# Sequence variants of a minibinder against bacterial phosphopantetheine adenylyltransferase

Target, bacterial phosphopantetheine adenylyltransferase: MKVLYPGSFDPITYGHIDVIRRLTCRFPFVHVAVLANPGKQEWFSVRERIDMIRRSLKGLRKVRIDSYEGLLVDYARRLGVSIIVRGLRAVSDFDAEFKMSLANKDMAPRLETLFMLTDKRYAFLSSSLVKEIALYGGRLGSFVPPPVERALRAKVDSLKRIG
Binder, starting design and first template: SWDLLARLAQYFLKSMFADRRNPRRAVELAQELAEAFAAEDEEGIYRLFREFPGPEAVERAKRRLQ

This is the structural model for those sequences.
């Protein structure tokens, strides 16, 4: 049975990597799906985000990385996948996650949403936090792997030159 | 509990970021907290809370977040 792990991954963090690795232990195949147009200001292009995910998961089998646009339920239907996985942190807004899951279920009654609790080490970690830390020149090594840290540093340098 | 610590950290940081008077300090605190979580350093988290927002504010927030 295949599962779908969707997200913006802007950028991927050790919190996401933990979830993906644990999913490969429970399911025979994991689709990591990058939302191309998340409706918010992304730092990285779809191609850049996919590249960072591939470099961060180097050597991990049973994973396919792709992008999608539009409704997640339509993408899941096209893939023939009936299970979406969301990471749930202690700081997650459960009400928002629950409402999104209900909307998806209404649109695709055969689609189920499973929640995976994040590792306690990453309970506070998010892509937004990582970007804030990067903007202020802070330490990133505990939060993202080296290829992601390099991309973040380069992006910050680019923003400073333009601004 | 660990989950309570994470909820407390988010609660206090949201307040500090909303204040906007010292955004660099808010980011520095967020980084230190996230590093302590990644290291599973519970004592480090409590040391950070002792400095901000202080033990009385922590106890009040614990009651709110039960």
């Amino acid at each position: 049975m295949k599962v779908l792990y969707p997200g913006s991954f802007d950028p991927i963090t050790y919190g996401h990597i933990d979830v993906i690795r644990r999913l490969t232990c429970r399911f025979p195949f994991v689709h990591v799906a990058v939302l191309a147009n998340p409706g918010k200001q992304e730092w990285f292009s779809v191609r850049e985000r996919i590249d960072m995910i591939r470099r961060s998961l180097k050597g991990l089998r049973k994973v396919r990385i792709d992008s999608y646009e539009g409704l997640l339920v339509d993408y899941a239907r096209r893939l023939g996948v009936s299970i979406i996985v969301r990471g749930l942190r202690a700081v997650s807004d459960f009400d928002a996650e629950f409402k999104m899951s209900l909307a998806n279920k209404d649109m695709a009654p055969r689609l189920e949403t499973l929640f995976m609790l994040t590792d306690k080490r990453y309970a506070f970690l998010s892509s937004s936090l990582v970007k804030e830390i990067a903007l202020y020149g802070g330490r990133l090594g505990s939060f993202v792997p080296p290829p992601v840290e390099r991309a973040l540093r380069a992006k910050v340098d680019s923003l400073k030159r333009i601004g | 509990s660990w989950d309570l610590l994470a909820r407390l950290a988010q609660y206090f940081l949201k307040s500090m970021f909303a204040d906007r008077r010292n955004p660099r300090r808010a980011v520095e605190l967020a980084q230190e907290l996230a590093e302590a979580f990644a290291a599973e350093d519970e004592e480090g988290i409590y040391r950070l809370f002792r400095e901000f927002p202080g033990p009385e504010a922590v106890e009040r927030a614990k009651r709110r977040l039960q």

All structures and binding changes below are computed: a structure prediction model scores each interface, and nothing has been measured in the lab.

Variant 1. The mutations are Arg24→Leu and Phe37→Met, both in the binder's second helix. In the template, Arg24 lies against target Tyr136 and Phe37 against target Phe124. Introducing the pair into the binder lowers its predicted affinity for the target. Leu24 hardly reaches Tyr136, while Met37 still covers Phe124. Binder Ala9 and Gln31 also lose contacts. A likely factor is the loss of an aromatic ring at 37, though the pair does not separate the two effects. The template is unchanged.

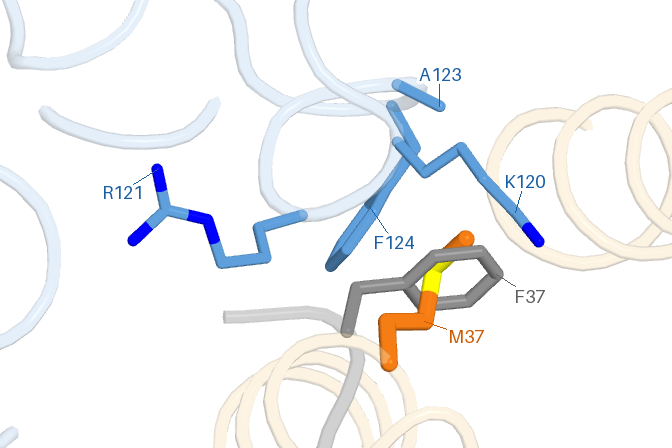
Close-up of Phe37→Met, with the old side chain in gray, the new one in orange and target residues Lys120, Arg121, Ala123 and Phe124 in blue. Only one of the repeated predictions is pictured each time, with dashes for its possible hydrogen bonds; the discussion ignores those that don't recur across predictions.

Variant 2. The mutations are Trp2→Phe, in the first helix, and Arg24→Ser. The Trp2 side chain hydrogen-bonds to the backbone of target Lys120 and rests on that residue; Arg24 touches target Tyr136. Introduced into the template, the two mutations produce a predicted loss in binding. Phe2 still covers Lys120 but has no hydrogen bond to it, and Ser24 has no steady contact. Phenylalanine has no polar group in its side chain, which probably contributes. The template stays as it was.

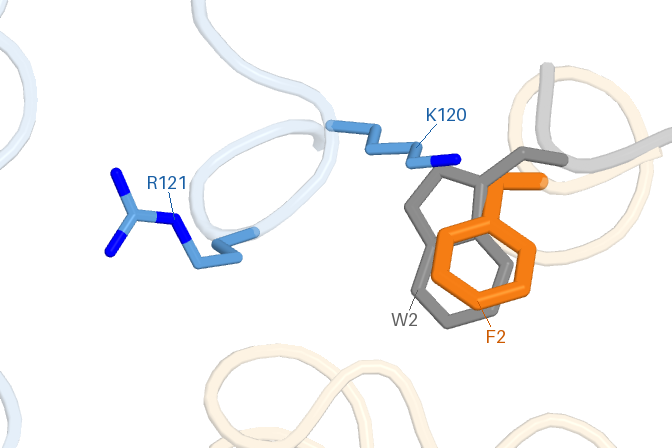
Close-up of Trp2→Phe beside target residues Lys120 and Arg121.

Variant 3. The mutations are Val27→Ile and Ala38→Pro, both in helix 2. Val27 sits against target Glu132, Ile133 and Tyr136; Ala38 forms a backbone-to-backbone hydrogen bond with target Arg121. In this variant, the predicted bond with the target is about as strong as in the template. The pose shifts: Ile27 now meets Tyr136 and Gly138, and Pro38 touches Arg121 without the hydrogen bond. Binder Asp3 gains a hydrogen bond to the backbone of target Val91, while Trp2 loses its own to Lys120. These gains and losses may roughly cancel. The mutations are not carried forward.

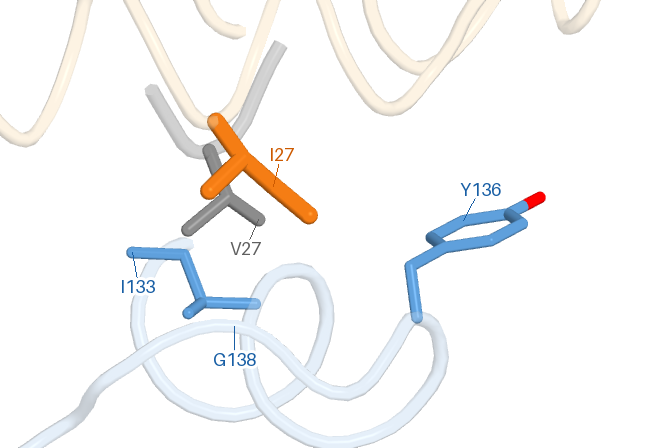
Close-up of Val27→Ile near target residues Ile133, Tyr136 and Gly138, with the old binder laid onto the new pose.

Variant 4. The mutations are Trp2→Glu and Glu35→Leu. Trp2 holds target Lys120 as described above; Glu35, in helix 2, forms a salt bridge with target Arg139 and lies against Phe143. Computationally, the binder carrying both mutations binds far less favorably than the template. Glu2 forms a salt bridge with Lys120, but Leu35 has no steady contact. An uncharged leucine cannot pair with Arg139, a probable part of the loss, and the new bridge at position 2 does not make up for it. The template remains.

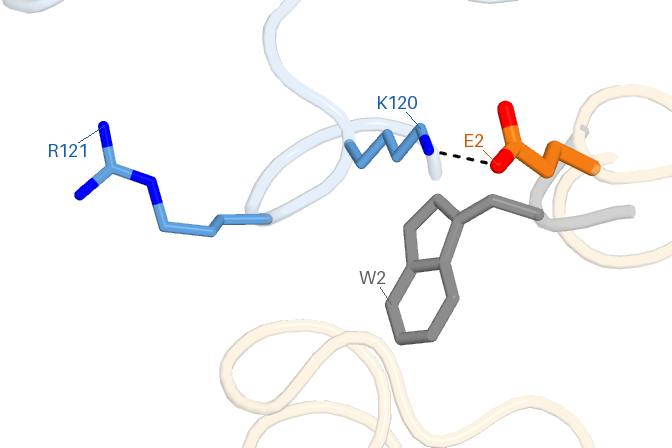
Close-up of Trp2→Glu beside target residues Lys120 and Arg121.

Variant 5. The mutations are Leu13→Pro, in helix 1, and Gln31→Asn, in helix 2. Leu13 covers target Phe124. Gln31 touches target Ile133, Gly138, Arg139 and Phe143, and its side chain hydrogen-bonds to the backbone of Arg139. Introducing these mutations lowers the predicted affinity for the target. Pro13 only grazes Leu129, and Asn31 keeps only faint contact with Gly138, Arg139 and Phe143. Proline tends to disrupt a helix, so it is a plausible cause, but the shorter Asn31 could share the blame. The template is kept.

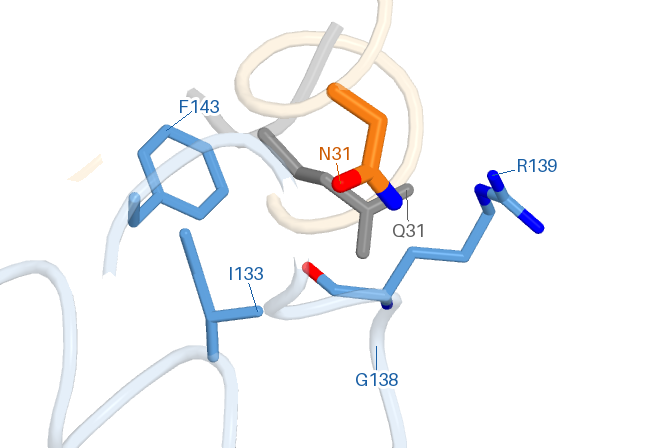
Close-up of Gln31→Asn near target residues Ile133, Gly138, Arg139 and Phe143.

Variant 6. The mutations are Leu13→Ile and Glu35→Tyr. Leu13 covers target Phe124, and Glu35 pairs with target Arg139 while touching Phe143. Introduced into the template, they produce a large predicted loss in binding. Ile13 still covers Phe124; Tyr35 touches Arg139 and Ser142 but forms no salt bridge. As with leucine at 35, the missing negative charge is a reasonable suspect, although Ile13 is not cleared. The template does not change.

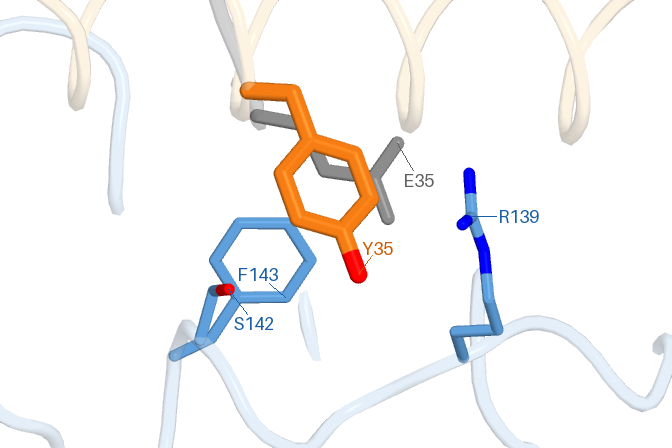
Close-up of Glu35→Tyr near target residues Arg139, Ser142 and Phe143.

Variant 7. The mutations are Ala9→Asn, in helix 1, and Ala38→Lys, at the end of helix 2. Ala9 sits against target Phe124, and Ala38 shares its backbone hydrogen bond with target Arg121. In this variant, the predicted bond with the target is far weaker than in the template. The model settles on no reliable placement, so new contacts cannot be read. Both replacements are larger and more polar than alanine, and Lys38 would bring positive charge towards Arg121; either may be to blame. The template stands.

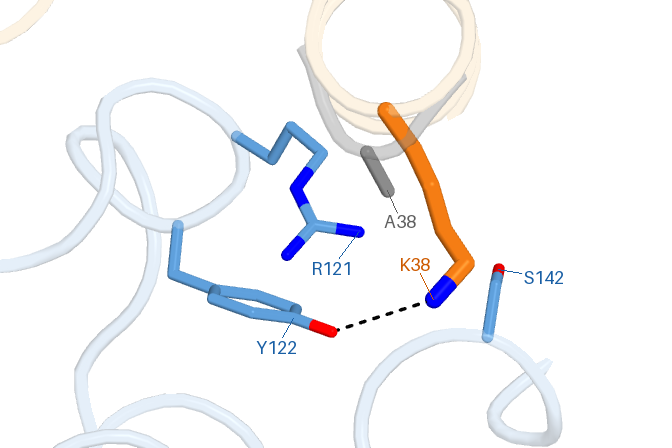
Close-up of Ala38→Lys near target residues Arg121, Tyr122 and Ser142.

Variant 8. The mutations are Gln10→Arg, in helix 1, and Glu51→Arg, in helix 3. The Gln10 side chain hydrogen-bonds to the backbone of target Val91 and rests on that residue; Glu51 has no steady contact with the target. Computationally, the binder carrying both mutations binds more favorably than the template. Arg10 now covers target Phe124 but lies near Arg89, a like charge that should not help. Asp3, Ala6 and Leu13 gain contacts with Val91, Ala123 and Leu129, respectively. The longer side chain's cover of Phe124 may matter, while Arg51 still touches nothing. Both mutations enter the template.

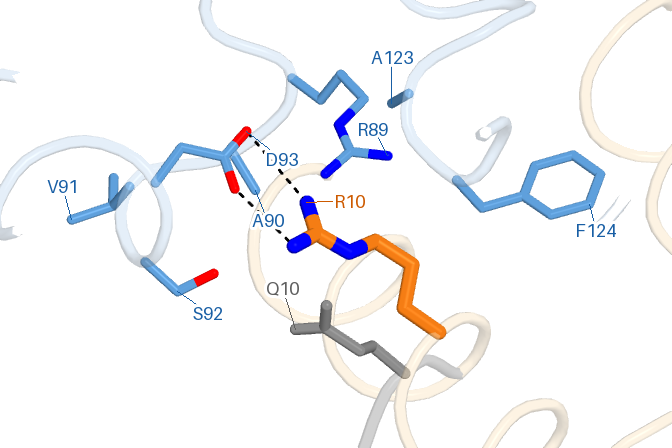
Close-up of Gln10→Arg among target residues Arg89, Ala90, Val91, Ser92, Asp93, Ala123 and Phe124.

Variant 9. The mutations are Phe17→Gln, in helix 1, and Arg20→Lys, in helix 2. Phe17 lies across target Leu129, Glu132 and Tyr136, while Arg20 only brushes Tyr136. Introducing them lowers the binder's predicted affinity for the target. Gln17 scarcely meets Glu132, Lys20 has no steady contact, and Asp3 loses its hydrogen bond to Val91. Replacing a large aromatic with a polar side chain probably costs hydrophobic contact. The template from variant 8 is retained.

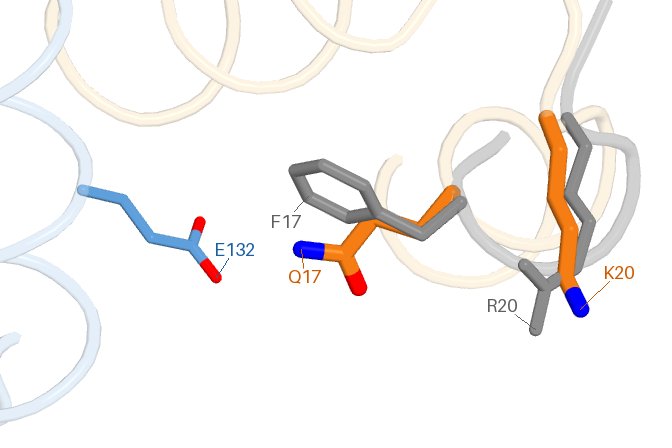
Close-up of Phe17→Gln and Arg20→Lys near target residue Glu132, with the old binder laid onto the new pose.

Variant 10. The mutations are Arg10→Asp and Phe37→Met. Arg10 covers target Phe124 near Arg89; Phe37 now touches both Arg121 and Phe124. Introduced into the template, the pair produces a large predicted loss in binding. Asp10 moves to Val91, Met37 keeps only Phe124, and Asp3 again loses its hydrogen bond to Val91. The short Asp10 gives up the cover of Phe124, a likely contributor alongside the change at 37. The template is unchanged.

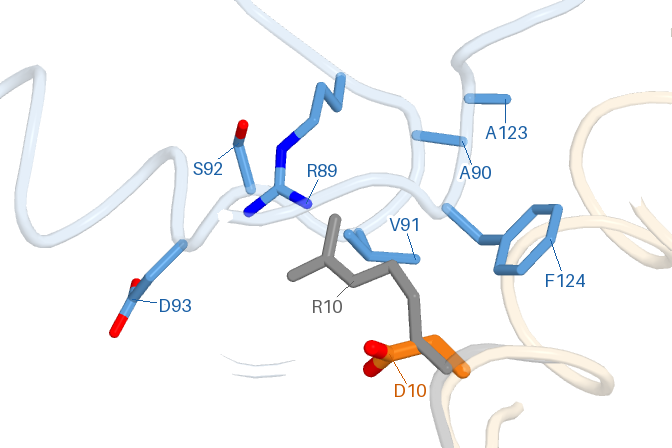
Close-up of Arg10→Asp among target residues Arg89, Ala90, Val91, Ser92, Asp93, Ala123 and Phe124.

Variant 11. The mutations are Gln31→Asn and Phe37→Ile. In this template Gln31 touches only target Arg139, and Phe37 lies on Arg121 and Phe124. In the double variant, the predicted bond with the target is far weaker than in the template. Yet Asn31 and Ile37 keep those same contacts; the one listed loss is Trp2's hydrogen bond to Lys120. The absence of an aromatic ring at 37 may matter, but the contacts alone do not explain so large a drop. The template stays.

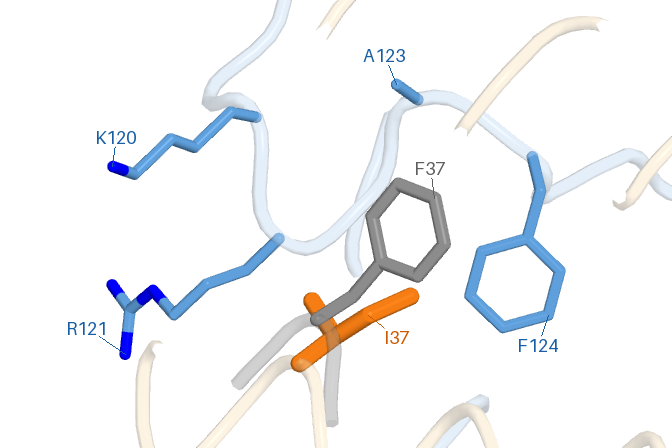
Close-up of Phe37→Ile near target residues Lys120, Arg121, Ala123 and Phe124.

Variant 12. The mutations are Arg10→Gln, which restores the starting residue, and Gln31→Asn. Arg10 covers target Phe124, and Gln31 touches Arg139. Computationally, the binder carrying them binds less favorably than the template. Gln10 returns to Val91, while Asn31 keeps Arg139 and adds a hydrogen bond to its backbone. Asp3 loses its bond to Val91. Since Asn31 loses nothing visible, the lost cover of Phe124 at position 10 is the likelier cause. Neither mutation is kept.

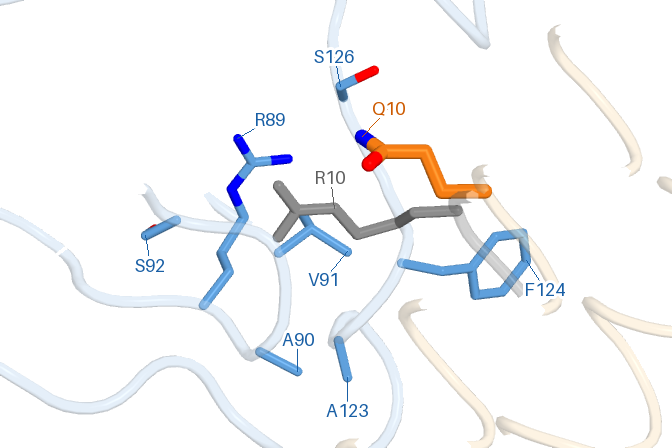
Close-up of Arg10→Gln among target residues Arg89, Ala90, Val91, Ser92, Ala123, Phe124 and Ser126.

Variant 13. The mutations are Gln31→Asp and Ala34→Val, both in helix 2. Gln31 touches target Arg139, and Ala34 sits against Phe143. Introducing them lowers the predicted affinity for the target. Asp31 barely meets Arg139 despite its opposite charge, whereas Val34 covers Phe124 as well as Phe143. The weakened contact at 31 may contribute, but the pair leaves the cause open. The template remains.

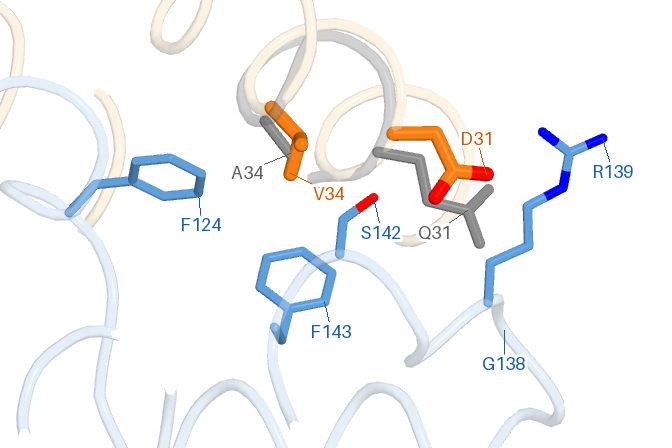
Close-up of Ala34→Val and Gln31→Asp near target residues Phe124, Gly138, Arg139, Ser142 and Phe143.

Variant 14. The mutations are Pro23→Arg, near the start of helix 2, and Gln31→Asn. Pro23 rests on target Tyr136, and Gln31 on Arg139. Introduced into the template, they produce almost no net change in predicted binding. Arg23 still touches Tyr136 and Asn31 still touches Arg139, which fits the flat result. Asn31 therefore looks tolerable in this template, unless Arg23 masks a cost. The template is not updated.

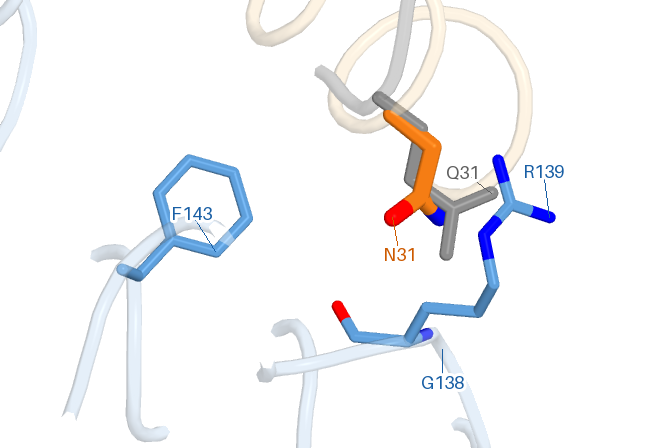
Close-up of Gln31→Asn near target residues Gly138, Arg139 and Phe143.

Variant 15. The mutations are Arg10→Gln and Pro23→Ala. Arg10 covers target Phe124, and Pro23 rests on Tyr136. In this variant, the predicted bond with the target is far weaker than in the template. Gln10 again sits on Val91 rather than Phe124, Asp3 loses its hydrogen bond, and Leu13 and Phe17 lose Leu129. Ala23 keeps Tyr136, so suspicion falls on the shorter, uncharged Gln10. The template holds.

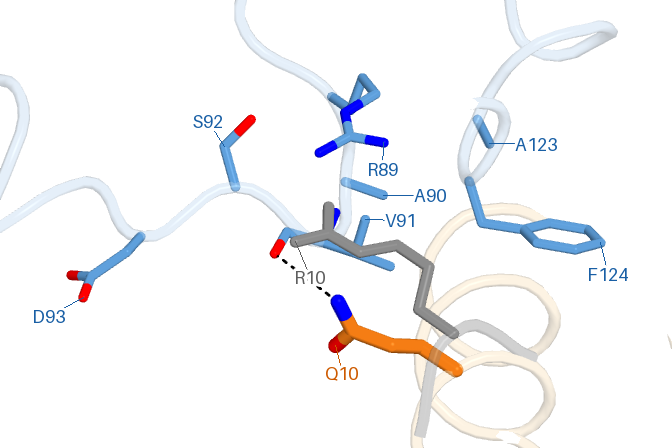
Close-up of Arg10→Gln among target residues Arg89, Ala90, Val91, Ser92, Asp93, Ala123 and Phe124.

Variant 16. The mutations are Ala9→Glu and Arg10→Gly, neighbors in helix 1. Both original residues touch target Phe124. Computationally, the binder carrying these mutations binds far less favorably than the template. The model finds no trustworthy placement, so no contacts can be compared. Glycine has no side chain to cover Phe124 and loosens helices, while Glu9 puts charge where a small, nonpolar residue sat; the two cannot be told apart. The template is kept.

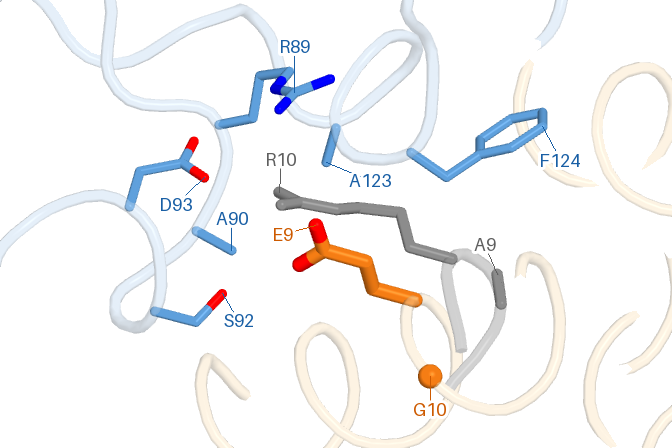
Close-up of Arg10→Gly and Ala9→Glu near target residues Arg89, Ala90, Ser92, Asp93, Ala123 and Phe124, with the variant laid onto the earlier design's pose.

Variant 17. The mutations are Pro23→Ala and Pro53→Glu, the latter in helix 3. Pro23 rests on target Tyr136; Pro53 has no steady contact with the target. Introducing both raises the binder's predicted affinity for the target. Ala23 keeps Tyr136, Glu53 still touches nothing, and Arg10 gains a hydrogen bond to Ser92. Alanine and glutamate both suit helices better than proline, so a steadier binder is possible, though the contacts do not prove it. Both mutations join the template.

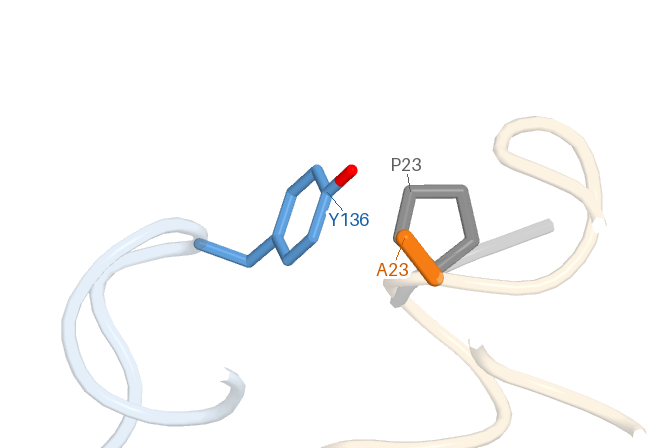
Close-up of Pro23→Ala beside target residue Tyr136.

Variant 18. The mutations are Val27→Ile and Ala30→Leu, both in helix 2. In the template each original residue rests on target Ile133. Introduced together, they produce a large predicted loss in binding. Ile27 adds Tyr136 and Gly138, and Leu30 adds Phe124 and Phe143, yet Arg10 loses its hydrogen bond to Ser92 and Leu33 loses Phe124. The bulkier side chains may crowd the interface and disturb better-placed neighbors. The template is not changed.

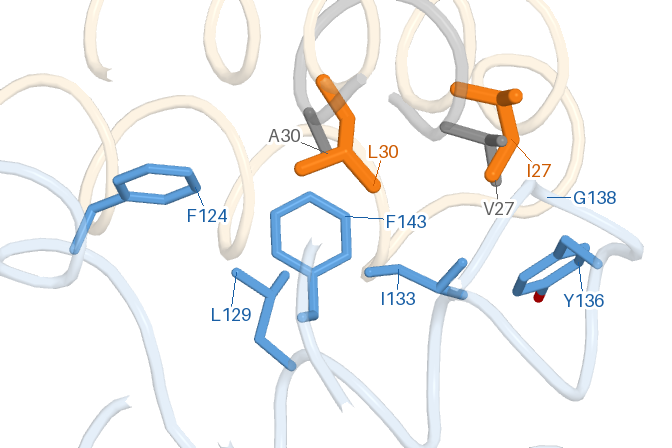
Close-up of Ala30→Leu and Val27→Ile near target residues Phe124, Leu129, Ile133, Tyr136, Gly138 and Phe143.

The overall best is the template set by variant 17, with Gln10→Arg, Pro23→Ala, Glu51→Arg and Pro53→Glu. It is predicted to bind far better than the starting design.

Final binder: SWDLLARLARYFLKSMFADRRNARRAVELAQELAEAFAAEDEEGIYRLFRRFEGPEAVERAKRRLQ

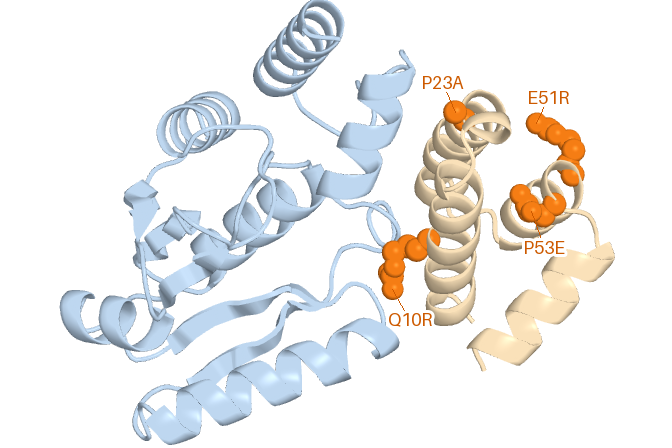
The whole final complex, with the target in pale blue, the binder in pale orange and the side chains that differ from the start as orange spheres.

What this target wants, as far as the predictions go, is a nonpolar helical face with a few well-placed polar groups. Target Phe124 is the center, met by binder Ala9, Arg10, Leu13, Leu33 and Phe37. The predictions favor arginine at 10, where the final model also shows a salt bridge with target Asp93; every variant replacing it fares worse, always with a partner mutation. They favor phenylalanine at 37 over methionine or isoleucine, and at 17 over glutamine. Tryptophan at 2 looks better than phenylalanine or glutamate beside Lys120.

Small residues seem to suit positions 9 and 30: polar replacements at 9 and leucine at 30 all accompany large losses. Alanine at 23 keeps Tyr136 covered. Glutamate at 35 is worth keeping, since leucine and tyrosine both come with large drops, although its contact with Arg139 is absent from the final model. Position 31 tolerates asparagine in one pairing, and isoleucine at 27 is harmless in one pairing but not in another.

The predictions advise against proline within helix 1, added bulk at 30, and trading Arg10 for something shorter. Because all the mutations were made in pairs, these remain leanings rather than isolated effects.